A glutamate on one helix of the target, a phage tail assembly chaperone from Thermoactinomycetaceae (protein E, 41 or 14), offers our starting nanobody both a charged side chain and a backbone to bond with. Structures and outcomes here are all computed, with the effect of each change deduced from a predicted complex and never measured.

The target sequence: MANKQRGYVEVTLDRRRRLKFDLNALSELEGALGKPVTQLNDSTVGMQELRAMVWAGLLHEDPGLTLRDTGEIIELERIEAITEKVTEALLAAFPQGEGKNGKGGPTGTGRKPSASPSGRSA

The starting nanobody: EVQLVESGGGLVQAGGSLRLFCAASGFTVSNNQIAWLRQAPGKRREWVALINRYNLKLYADSVKDRFTISRDNAKNTVSLQMNSLKPEDTAIYFCARRLGEDELLWGQGTQVTVSS

Folding the sequences together gives this model.
């Protein structure tokens, strides 16, 4: 299926849904967690935090969804799959510093054009 | 070929501790989410804990604060430290890695038996 919405991650809940963390979703997640989302990396989370992460990731397509509604569509036997997908979506929202920039210098030479080898070779 | 092998199970009295190990081959634990699941007699398999490639750890409520999952990248293993064990923790414990949306790779399991 052609993916027109870069930065979302598909997850199977009550149906196939799409997770995406824009700034509004991250802000809602911080509110629900009561702590900055940057503290989730390298941390221990419980079911409340997982539910909040899933919930916030769904708001872009279902803004009326509640935390309780989200808890009802998370199947306990699929927790590990859901955790992997929601974490993938969160990572996509945070630049990890491996961007291709570093090329700001206008040296006009040797500065290797970062020819990403994906897709079209022109 | 990818494989997971669990070890460290055994018989322990309630209140005791055990440490389980999951050895991976054919892939690295650092780049993958690894989960511990368990199956008690007559019950469905349930998840227990997981650690993902970003070091986020999640525990089932029934084991939260008693179990600790960790990863040793040098040995390519994941471990589960189980403290304050209860008879309800009696089960075969499996480690698992997701291969696809609905597909898990399991190990053979290791038996944990917690006696009164």
């Amino acid at each position: 299926m052609a993916n027109k919405q870069r930065g979302y991650v598909e997850v199977t809940l009550d149906r196939r849904r799409r997770l995406k963390f824009d700034l509004n979703a991250l802000s809602e997640l911080e509110g629900a967690l009561g702590k900055p989302v940057t503290q989730l990396n390298d941390s221990t989370v419980g079911m409340q935090e997982l539910r909040a992460m899933v919930w916030a990731g769904l708001l872009h397509e279902d803004p009326g969804l509640t935390l309780r509604d989200t808890g009802e569509i998370i199947e306990l036997e699929r927790i590990e799959a859901i955790t992997e997908k929601v974490t993938e979506a969160l990572l996509a929202a945070f630049p990890q510093g491996e961007g291709k920039n570093g090329k700001g210098g206008p040296t006009g030479t040797g500065r290797k054009p970062s020819a990403s080898p994906s897709g079209r070779s022109a | 070929e990818v494989q997971l092998v669990e070890s460290g199970g055994g018989l322990v009295q309630a209140g005791g501790s055990l440490r389980l190990f999951c050895a991976a081959s054919g892939f690295t634990v650092s780049n993958n989410q690894i989960a511990w699941l368990r199956q008690a007699p007559g019950k469905r398999r349930e998840w227990v804990a997981l650690i993902n490639r970003y070091n986020l750890k999640l525990y089932a409520d029934s084991v939260k604060d008693r179990f600790t999952i960790s990863r040793d990248n040098a040995k390519n293993t994941v471990s589960l430290q189980m403290n304050s064990l209860k008879p309800e923790d009696t089960a075969i414990y499996f480690c698992a890695r997701r291969l696809g949306e609905d597909e898990l790779l399991w190990g053979q399991g290791t038996q944990v038996t917690v006696s009164s």

Numbering is sequential along each chain, with no antibody scheme. That glutamate is Glu80, met by the binder's Gln33 in CDR1 and Arg98 in CDR3, while CDR2 lies between the helix and the target loop around Val45. Each mutant is compared with the parent sequence, the best binder design so far.

What does L56F+D102N do? It is expected to hurt. The parent's Leu56, in CDR2, rests on target Val45, and its Asp102, in CDR3, has no lasting partner. The mutant cannot be placed reliably, so the contacts offer no explanation.

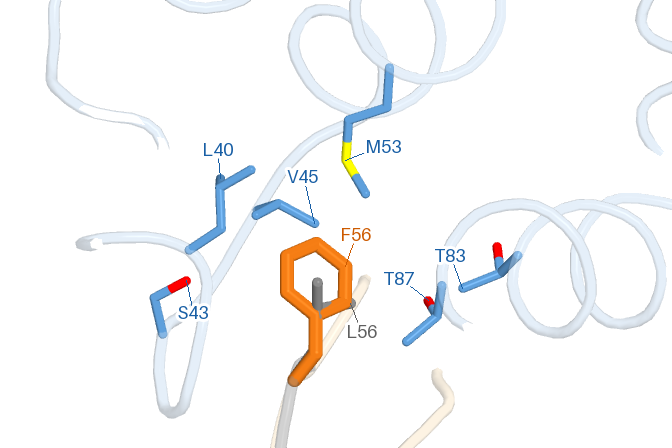
L56F laid onto the parent's pose near target Val45 and Thr87, with the old side chain gray, the new one orange and target residues blue. Here and below, any dashes link polar atoms that lie close in one sampled model; the text follows the consensus of the predictions, so the two can differ.

How does L56Q+L58F fare? Computed binding goes down sharply, and the pose is uncertain. Both CDR2 leucines lay against target Val45, with Leu58 also reaching Gly46 and Leu50. A polar glutamine may suit this greasy patch poorly, though either replacement could be responsible.

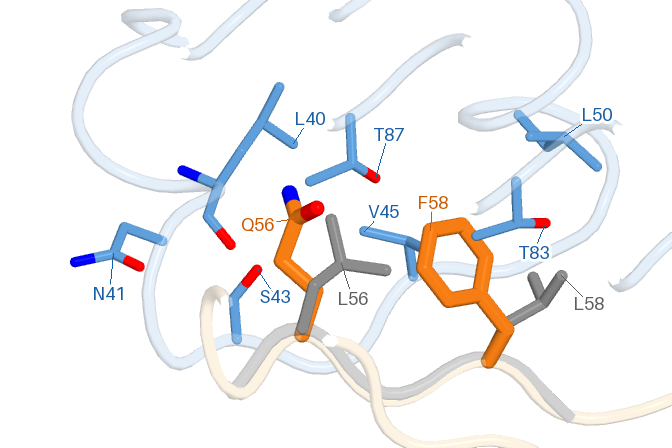
L56Q+L58F overlaid on the parent's pose near target Val45 and Leu50.

What about Q33H+R98N? This is a much poorer predicted binder, with no dependable pose. It replaces the glutamine that hydrogen-bonds to the backbone of target Glu80 and the arginine that salt-bridges its side chain. Disturbing both together may be the trouble.

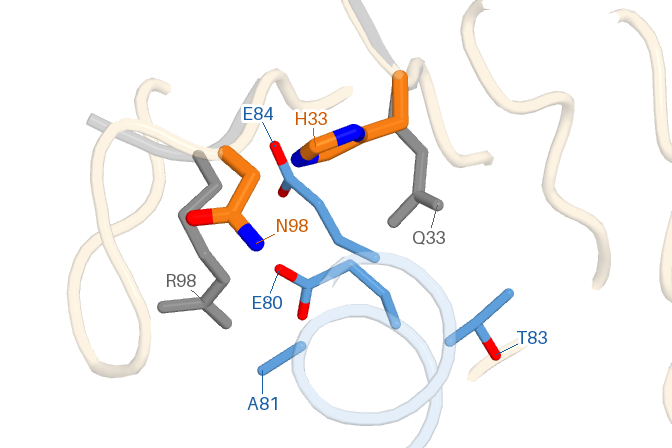
Q33H+R98N overlaid on the parent's pose near target Glu80 and Glu84.

Where does Q33Y+N55G lead? The modelled interface deteriorates. A bulky ring replaces Gln33 beside the target helix, and glycine removes the CDR2 side chain that hydrogen-bonded to target Asp42. Without a trustworthy pose, we cannot say which matters.

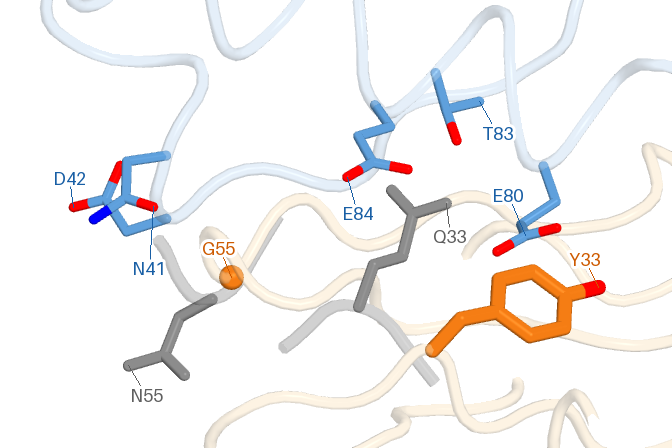
Q33Y+N55G with target Asp42, Glu80 and Glu84.

Does Q33K+Y59H+L104F change the picture? Computed binding falls. Lys33 forms a salt bridge with target Glu84, His59 adds a backbone bond to target Val45, and Phe104 in CDR3 only grazes target Glu80, as leucine did. Backbone bonds to the target's Glu80 and Asp42 disappear, but with salt bridges also gained elsewhere, the contacts do not readily explain the decline.

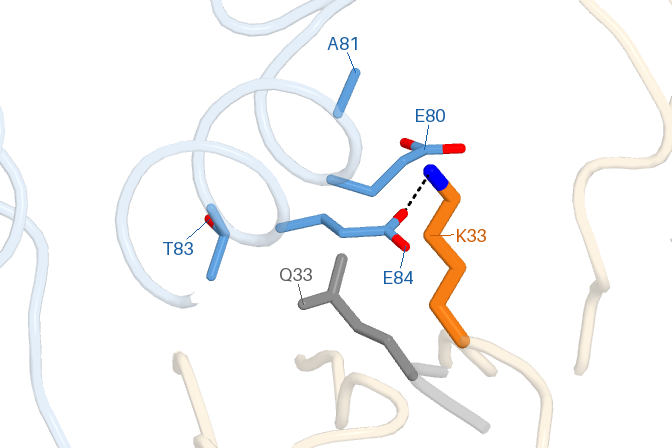
Q33K with target Glu80 and Glu84.

What follows from L58Y+Y59A? The modelled interface improves greatly, and this becomes the parent sequence. Tyr58 keeps leucine's contacts with the target's Val45, Gly46 and Leu50 and extends to Ile79. Ala59 gives up packing on target Thr44 and makes a backbone bond to Val45. The pose shifts, shedding hydrogen bonds to target Asp42. Perhaps the larger ring fills the hydrophobic patch while its smaller neighbour lets the backbones settle together, but neither is tested alone.

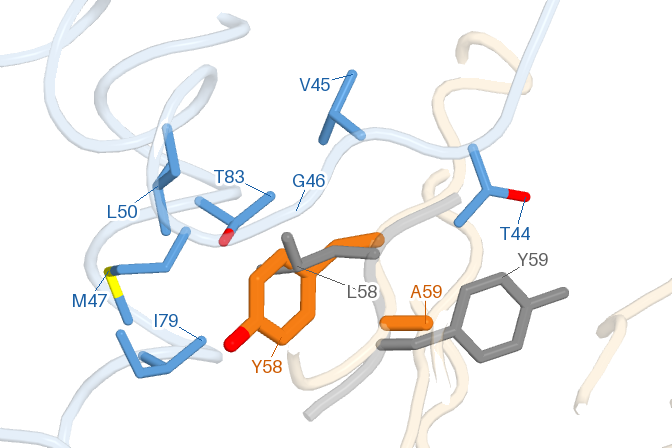
L58Y+Y59A with target Thr44, Val45, Leu50 and Ile79.

What happens with A35R+K57H+R98Q? It is expected to hurt badly, and no reliable pose emerges. A long arginine replaces a CDR1 alanine that just brushed target Glu80, while glutamine cannot keep Arg98's salt bridge to that residue. Histidine replaces the CDR2 lysine lying on target Thr44. The effects cannot be separated.

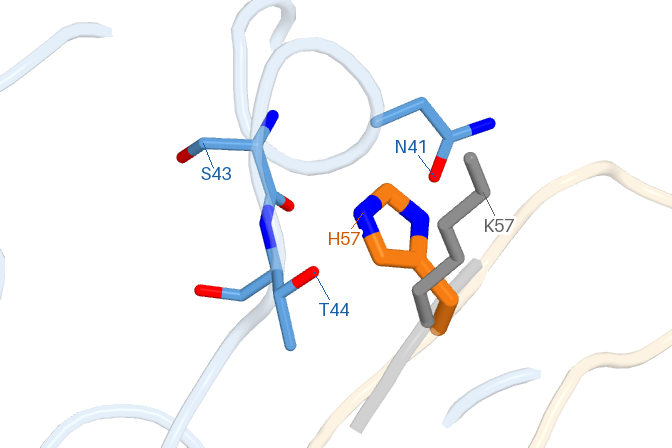
K57H overlaid on the parent's pose near target Ser43 and Thr44.

How does Q33I+L56F+L104H compare? It is a better predicted binder, and all three replacements are carried forward. Ile33 trades hydrogen bonds for packing on the target's Glu80 and Glu84, while His104 now hydrogen-bonds to Glu80. As the pose shifts, position 56 moves from target Leu40 to Asn41, Thr87 and Leu91, a plausible seat for a ring. L56F also appeared in a poorer mutant, so its value may depend on its company.

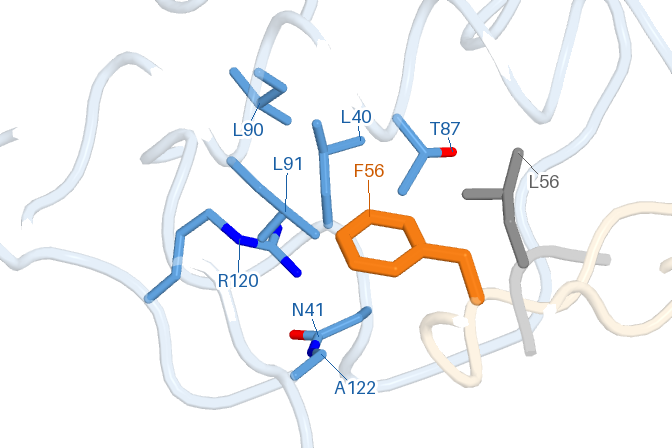
L56F with target Leu40, Asn41, Thr87 and Leu91.

What comes of the CDR2 replacements L50F+Y54V+Y58T? Computed binding drops steeply. Phe50 keeps leucine's partners, but Val54 retains only target Leu91 from tyrosine's stretch of helix. Thr58 merely skims the patch where tyrosine packed and hydrogen-bonded to target Thr87. The lost coverage is a likely cause.

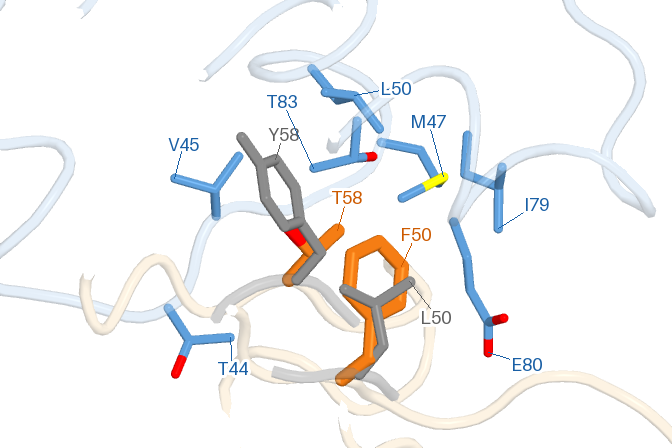
Y58T and L50F with target Val45, Leu50, Ile79 and Thr83.

And L50T+R53N? The modelled interface deteriorates. The binder's Leu50 sat on the target's Ile79, Glu80 and Thr83, whereas the shorter threonine hardly reaches Glu80. In CDR2, Asn53 reduces a salt bridge with target Glu84 to a neutral hydrogen bond. Either loss could matter, even though the binder's Arg98 picks up a bridge to Glu84.

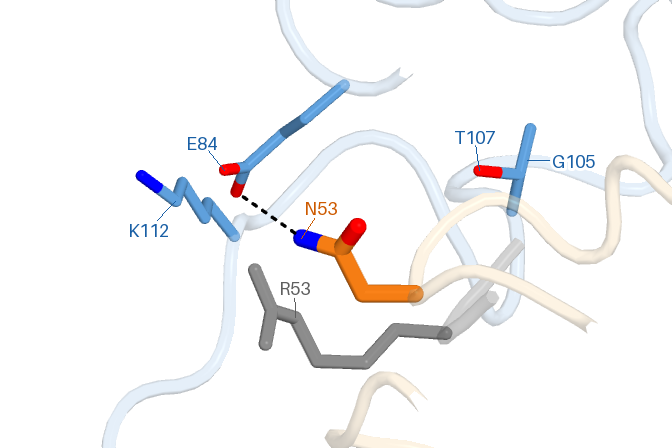
R53N beside target Glu84.

What should we expect of R53F+F56E? It is a far poorer predicted binder, with an unresolved pose. Phenylalanine cannot make Arg53's salt bridge to target Glu84, and glutamate brings charge where Phe56 met target Leu91. Both are plausible chemical mismatches.

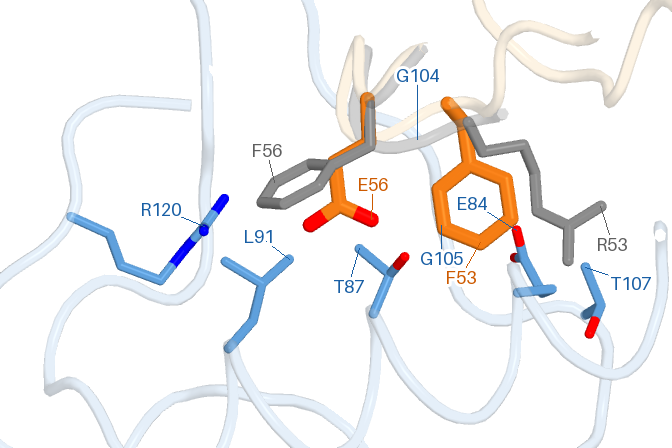
R53F+F56E overlaid on the parent's pose near target Glu84, Thr87 and Leu91.

Does Y54K+H104V make a difference? Computed binding stays about level, and the parent sequence is kept. Lys54 still lies on the target's Thr87 and Leu91, presumably through its hydrocarbon stem, but leaves Glu84 and Glu88. Val104 loses histidine's bond to target Glu80. Neither that bond nor the tyrosine ring seems indispensable here.

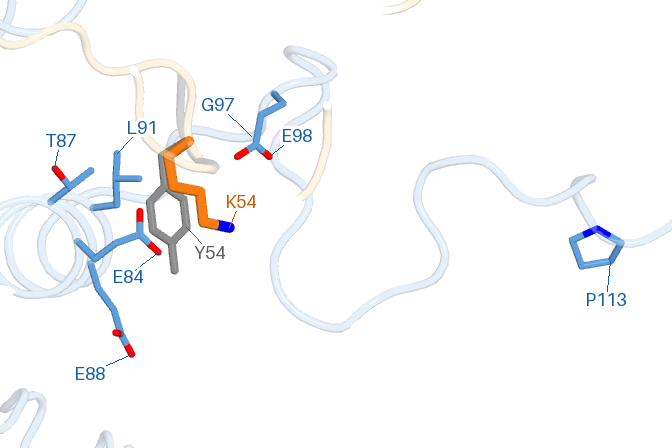
Y54K with target Glu84, Thr87, Glu88 and Leu91.

How about N31Y+R53N+Y54L? The modelled interface deteriorates badly, leaving no credible pose. Asn31 in CDR1 had no stable contact, but Arg53 and Tyr54 both engaged target Glu84. Removing the charge and the ring together may loosen the hold on this helix.

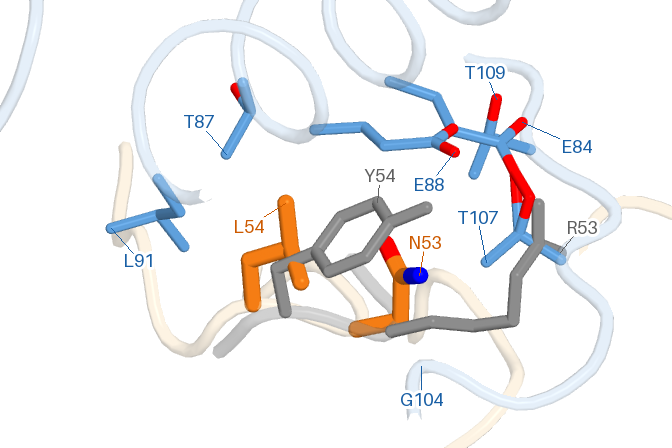
Y54L and R53N with target Glu84, Thr87 and Leu91.

What does N31D+R53K+Y58L bring? It is expected to hurt considerably. Position 31 remains unengaged, and Lys53, although positive, loses touch with target Glu84. Leu58 packs around target Val45 but gives up Met53, Thr83 and the hydrogen bond to Thr87. Keeping charge or hydrophobicity may not suffice when the shape changes.

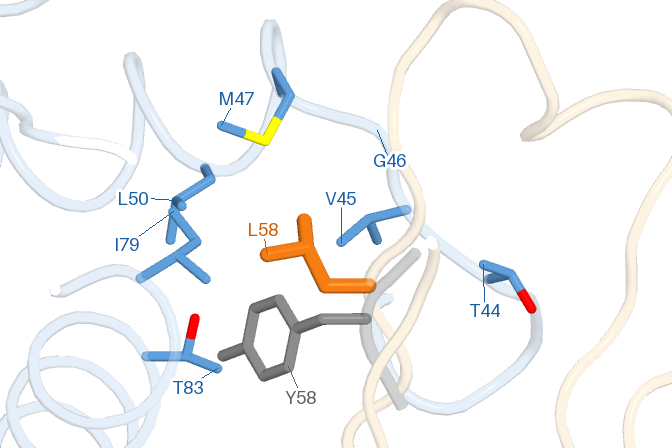
Y58L with target Val45, Leu50, Ile79 and Thr83.

Where does L50Y+Y54H leave us? Computed binding goes down a long way. Tyr50 gains a hydrogen bond to target Thr83 but loses leucine's packing on Ile79 and Glu80. His54 stays on the target's Thr87 and Leu91 while leaving Glu84 and Glu88. The binder's Ile33 and Arg53 lose packing too, suggesting a poorer fit along the helix.

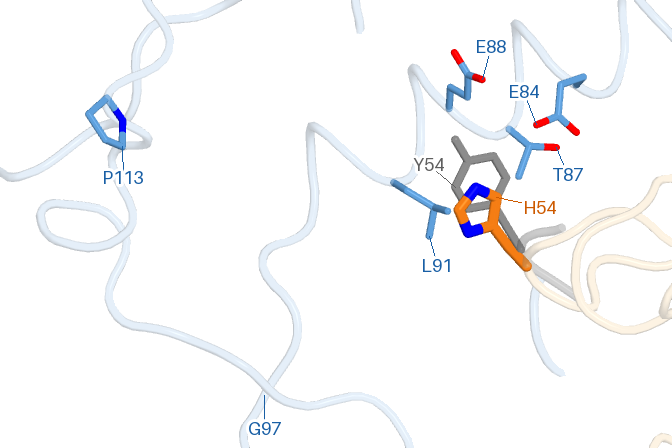
Y54H with target Glu84, Thr87, Glu88 and Leu91.

What is the effect of Y54F+A59Q? This mutant is a much poorer predicted binder. Phe54 keeps all of tyrosine's partners, and Gln59 keeps the backbone bond to target Val45 while adding contact with Thr44. Yet the pose shifts, parting the binder's Leu50 from target Thr83 and its framework Trp47 from target Met47. The local contacts do not explain so large a decline.

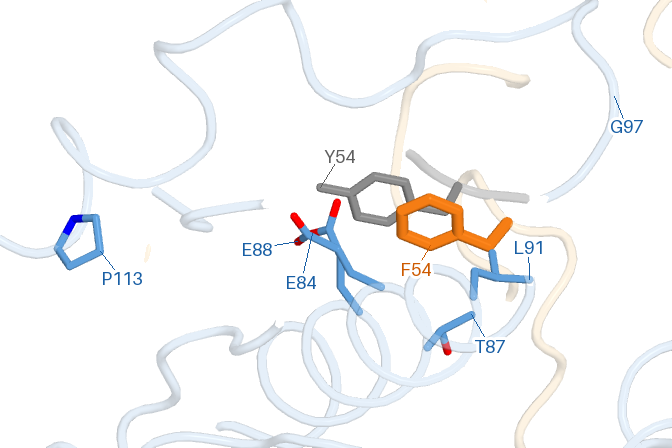
Y54F with target Glu84, Thr87, Glu88 and Leu91.

How does L50Y+K57S turn out? The modelled interface deteriorates severely, and the binder cannot be confidently positioned. Serine shortens the side chain that lay on target Thr44. Both mutants carrying Tyr50 fare badly, hinting that it fits poorly against the target's Ile79 and Thr83, although it never appears alone.

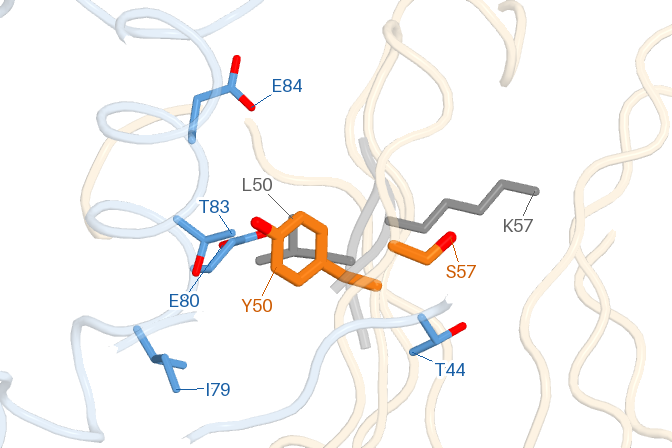
L50Y+K57S overlaid on the parent's pose near target Thr44, Ile79 and Thr83.

What do we get from Y54H+R98Y? Computed binding goes up, making this the parent sequence. His54 packs on the target's Thr87 and Leu91 and now hydrogen-bonds to Glu84, which it did not do alongside Tyr50. Tyr98 lies against target Glu80, where the parent's arginine was by now packing without a salt bridge. A ring may serve that role well, but the gain belongs to the pair.

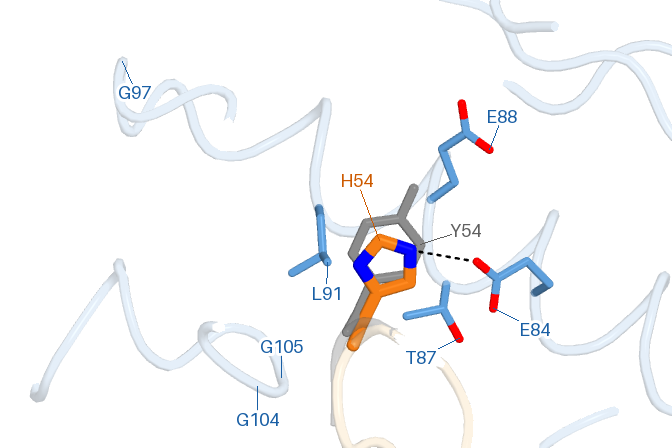
Y54H with target Glu84, Thr87 and Leu91.

And what of R53K+F56L+Y58L? It is expected to hurt, so the parent sequence stays. Lys53 touches target Glu84 without arginine's salt bridge. Leu56 exchanges the target's Asn41, Thr87, Leu90 and Leu91 for Val45, and Leu58 lacks tyrosine's bond to Thr87. The smaller side chains seem to retreat from this helix toward the loop.

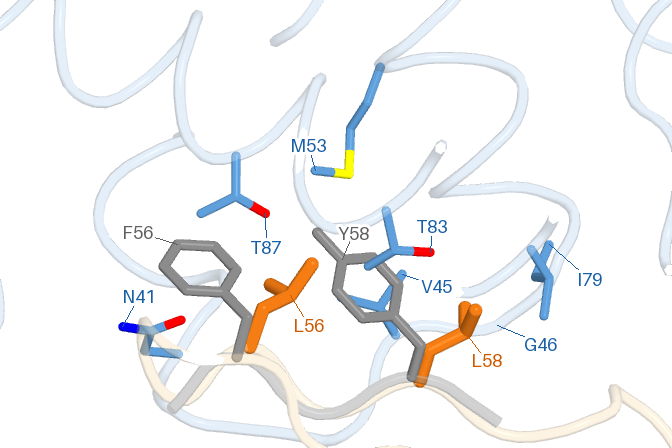
Y58L and F56L with target Asn41, Val45, Thr83 and Thr87.

The best design overall therefore carries Q33I+Y54H+L56F+L58Y+Y59A+R98Y+L104H. It is a far better predicted binder than the start, with a confidently modelled interface.

The final nanobody: EVQLVESGGGLVQAGGSLRLFCAASGFTVSNNIIAWLRQAPGKRREWVALINRHNFKYAADSVKDRFTISRDNAKNTVSLQMNSLKPEDTAIYFCARYLGEDEHLWGQGTQVTVSS

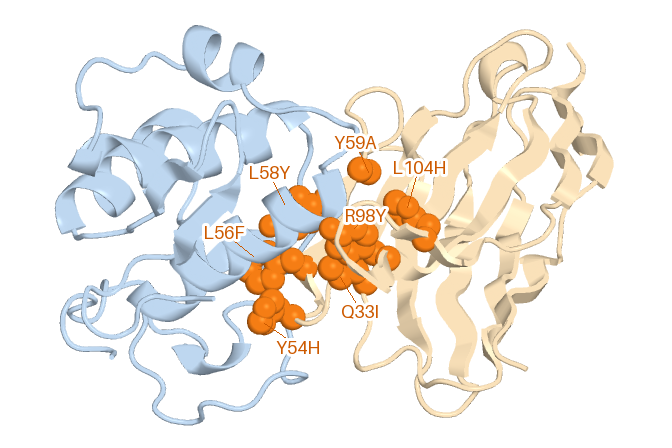
The final complex, with the target pale blue, the binder pale orange and side chains that differ from the start as orange spheres.

What does this target want? The predictions favor an interface carried mainly by CDR2. Tyrosine at binder position 58 spans the target's Val45, Leu50, Met53 and Thr83 and bonds to Thr87, while phenylalanine at 56 covers Leu90 and Leu91. Leucine at binder position 50 fits against target Ile79 and Thr83, and the backbones of Lys57 and a small Ala59 pair with target Val45.

Along the acidic helix, they favor a mix of polar bonds and packing. The binder's Arg53 and His54 engage target Glu84, its Asn52 bonds to target Thr87, and its Ile33, Tyr98 and His104 surround target Glu80. Position 54 tolerates some variety, and the bond from His104 appears dispensable.

The predictions argue against shrinking binder position 58, putting glutamine or glutamate at 56, and replacing Leu50 or Arg53. Because every mutant combines replacements, these preferences are inferred from combinations, and the same side chain can fare differently with different neighbours.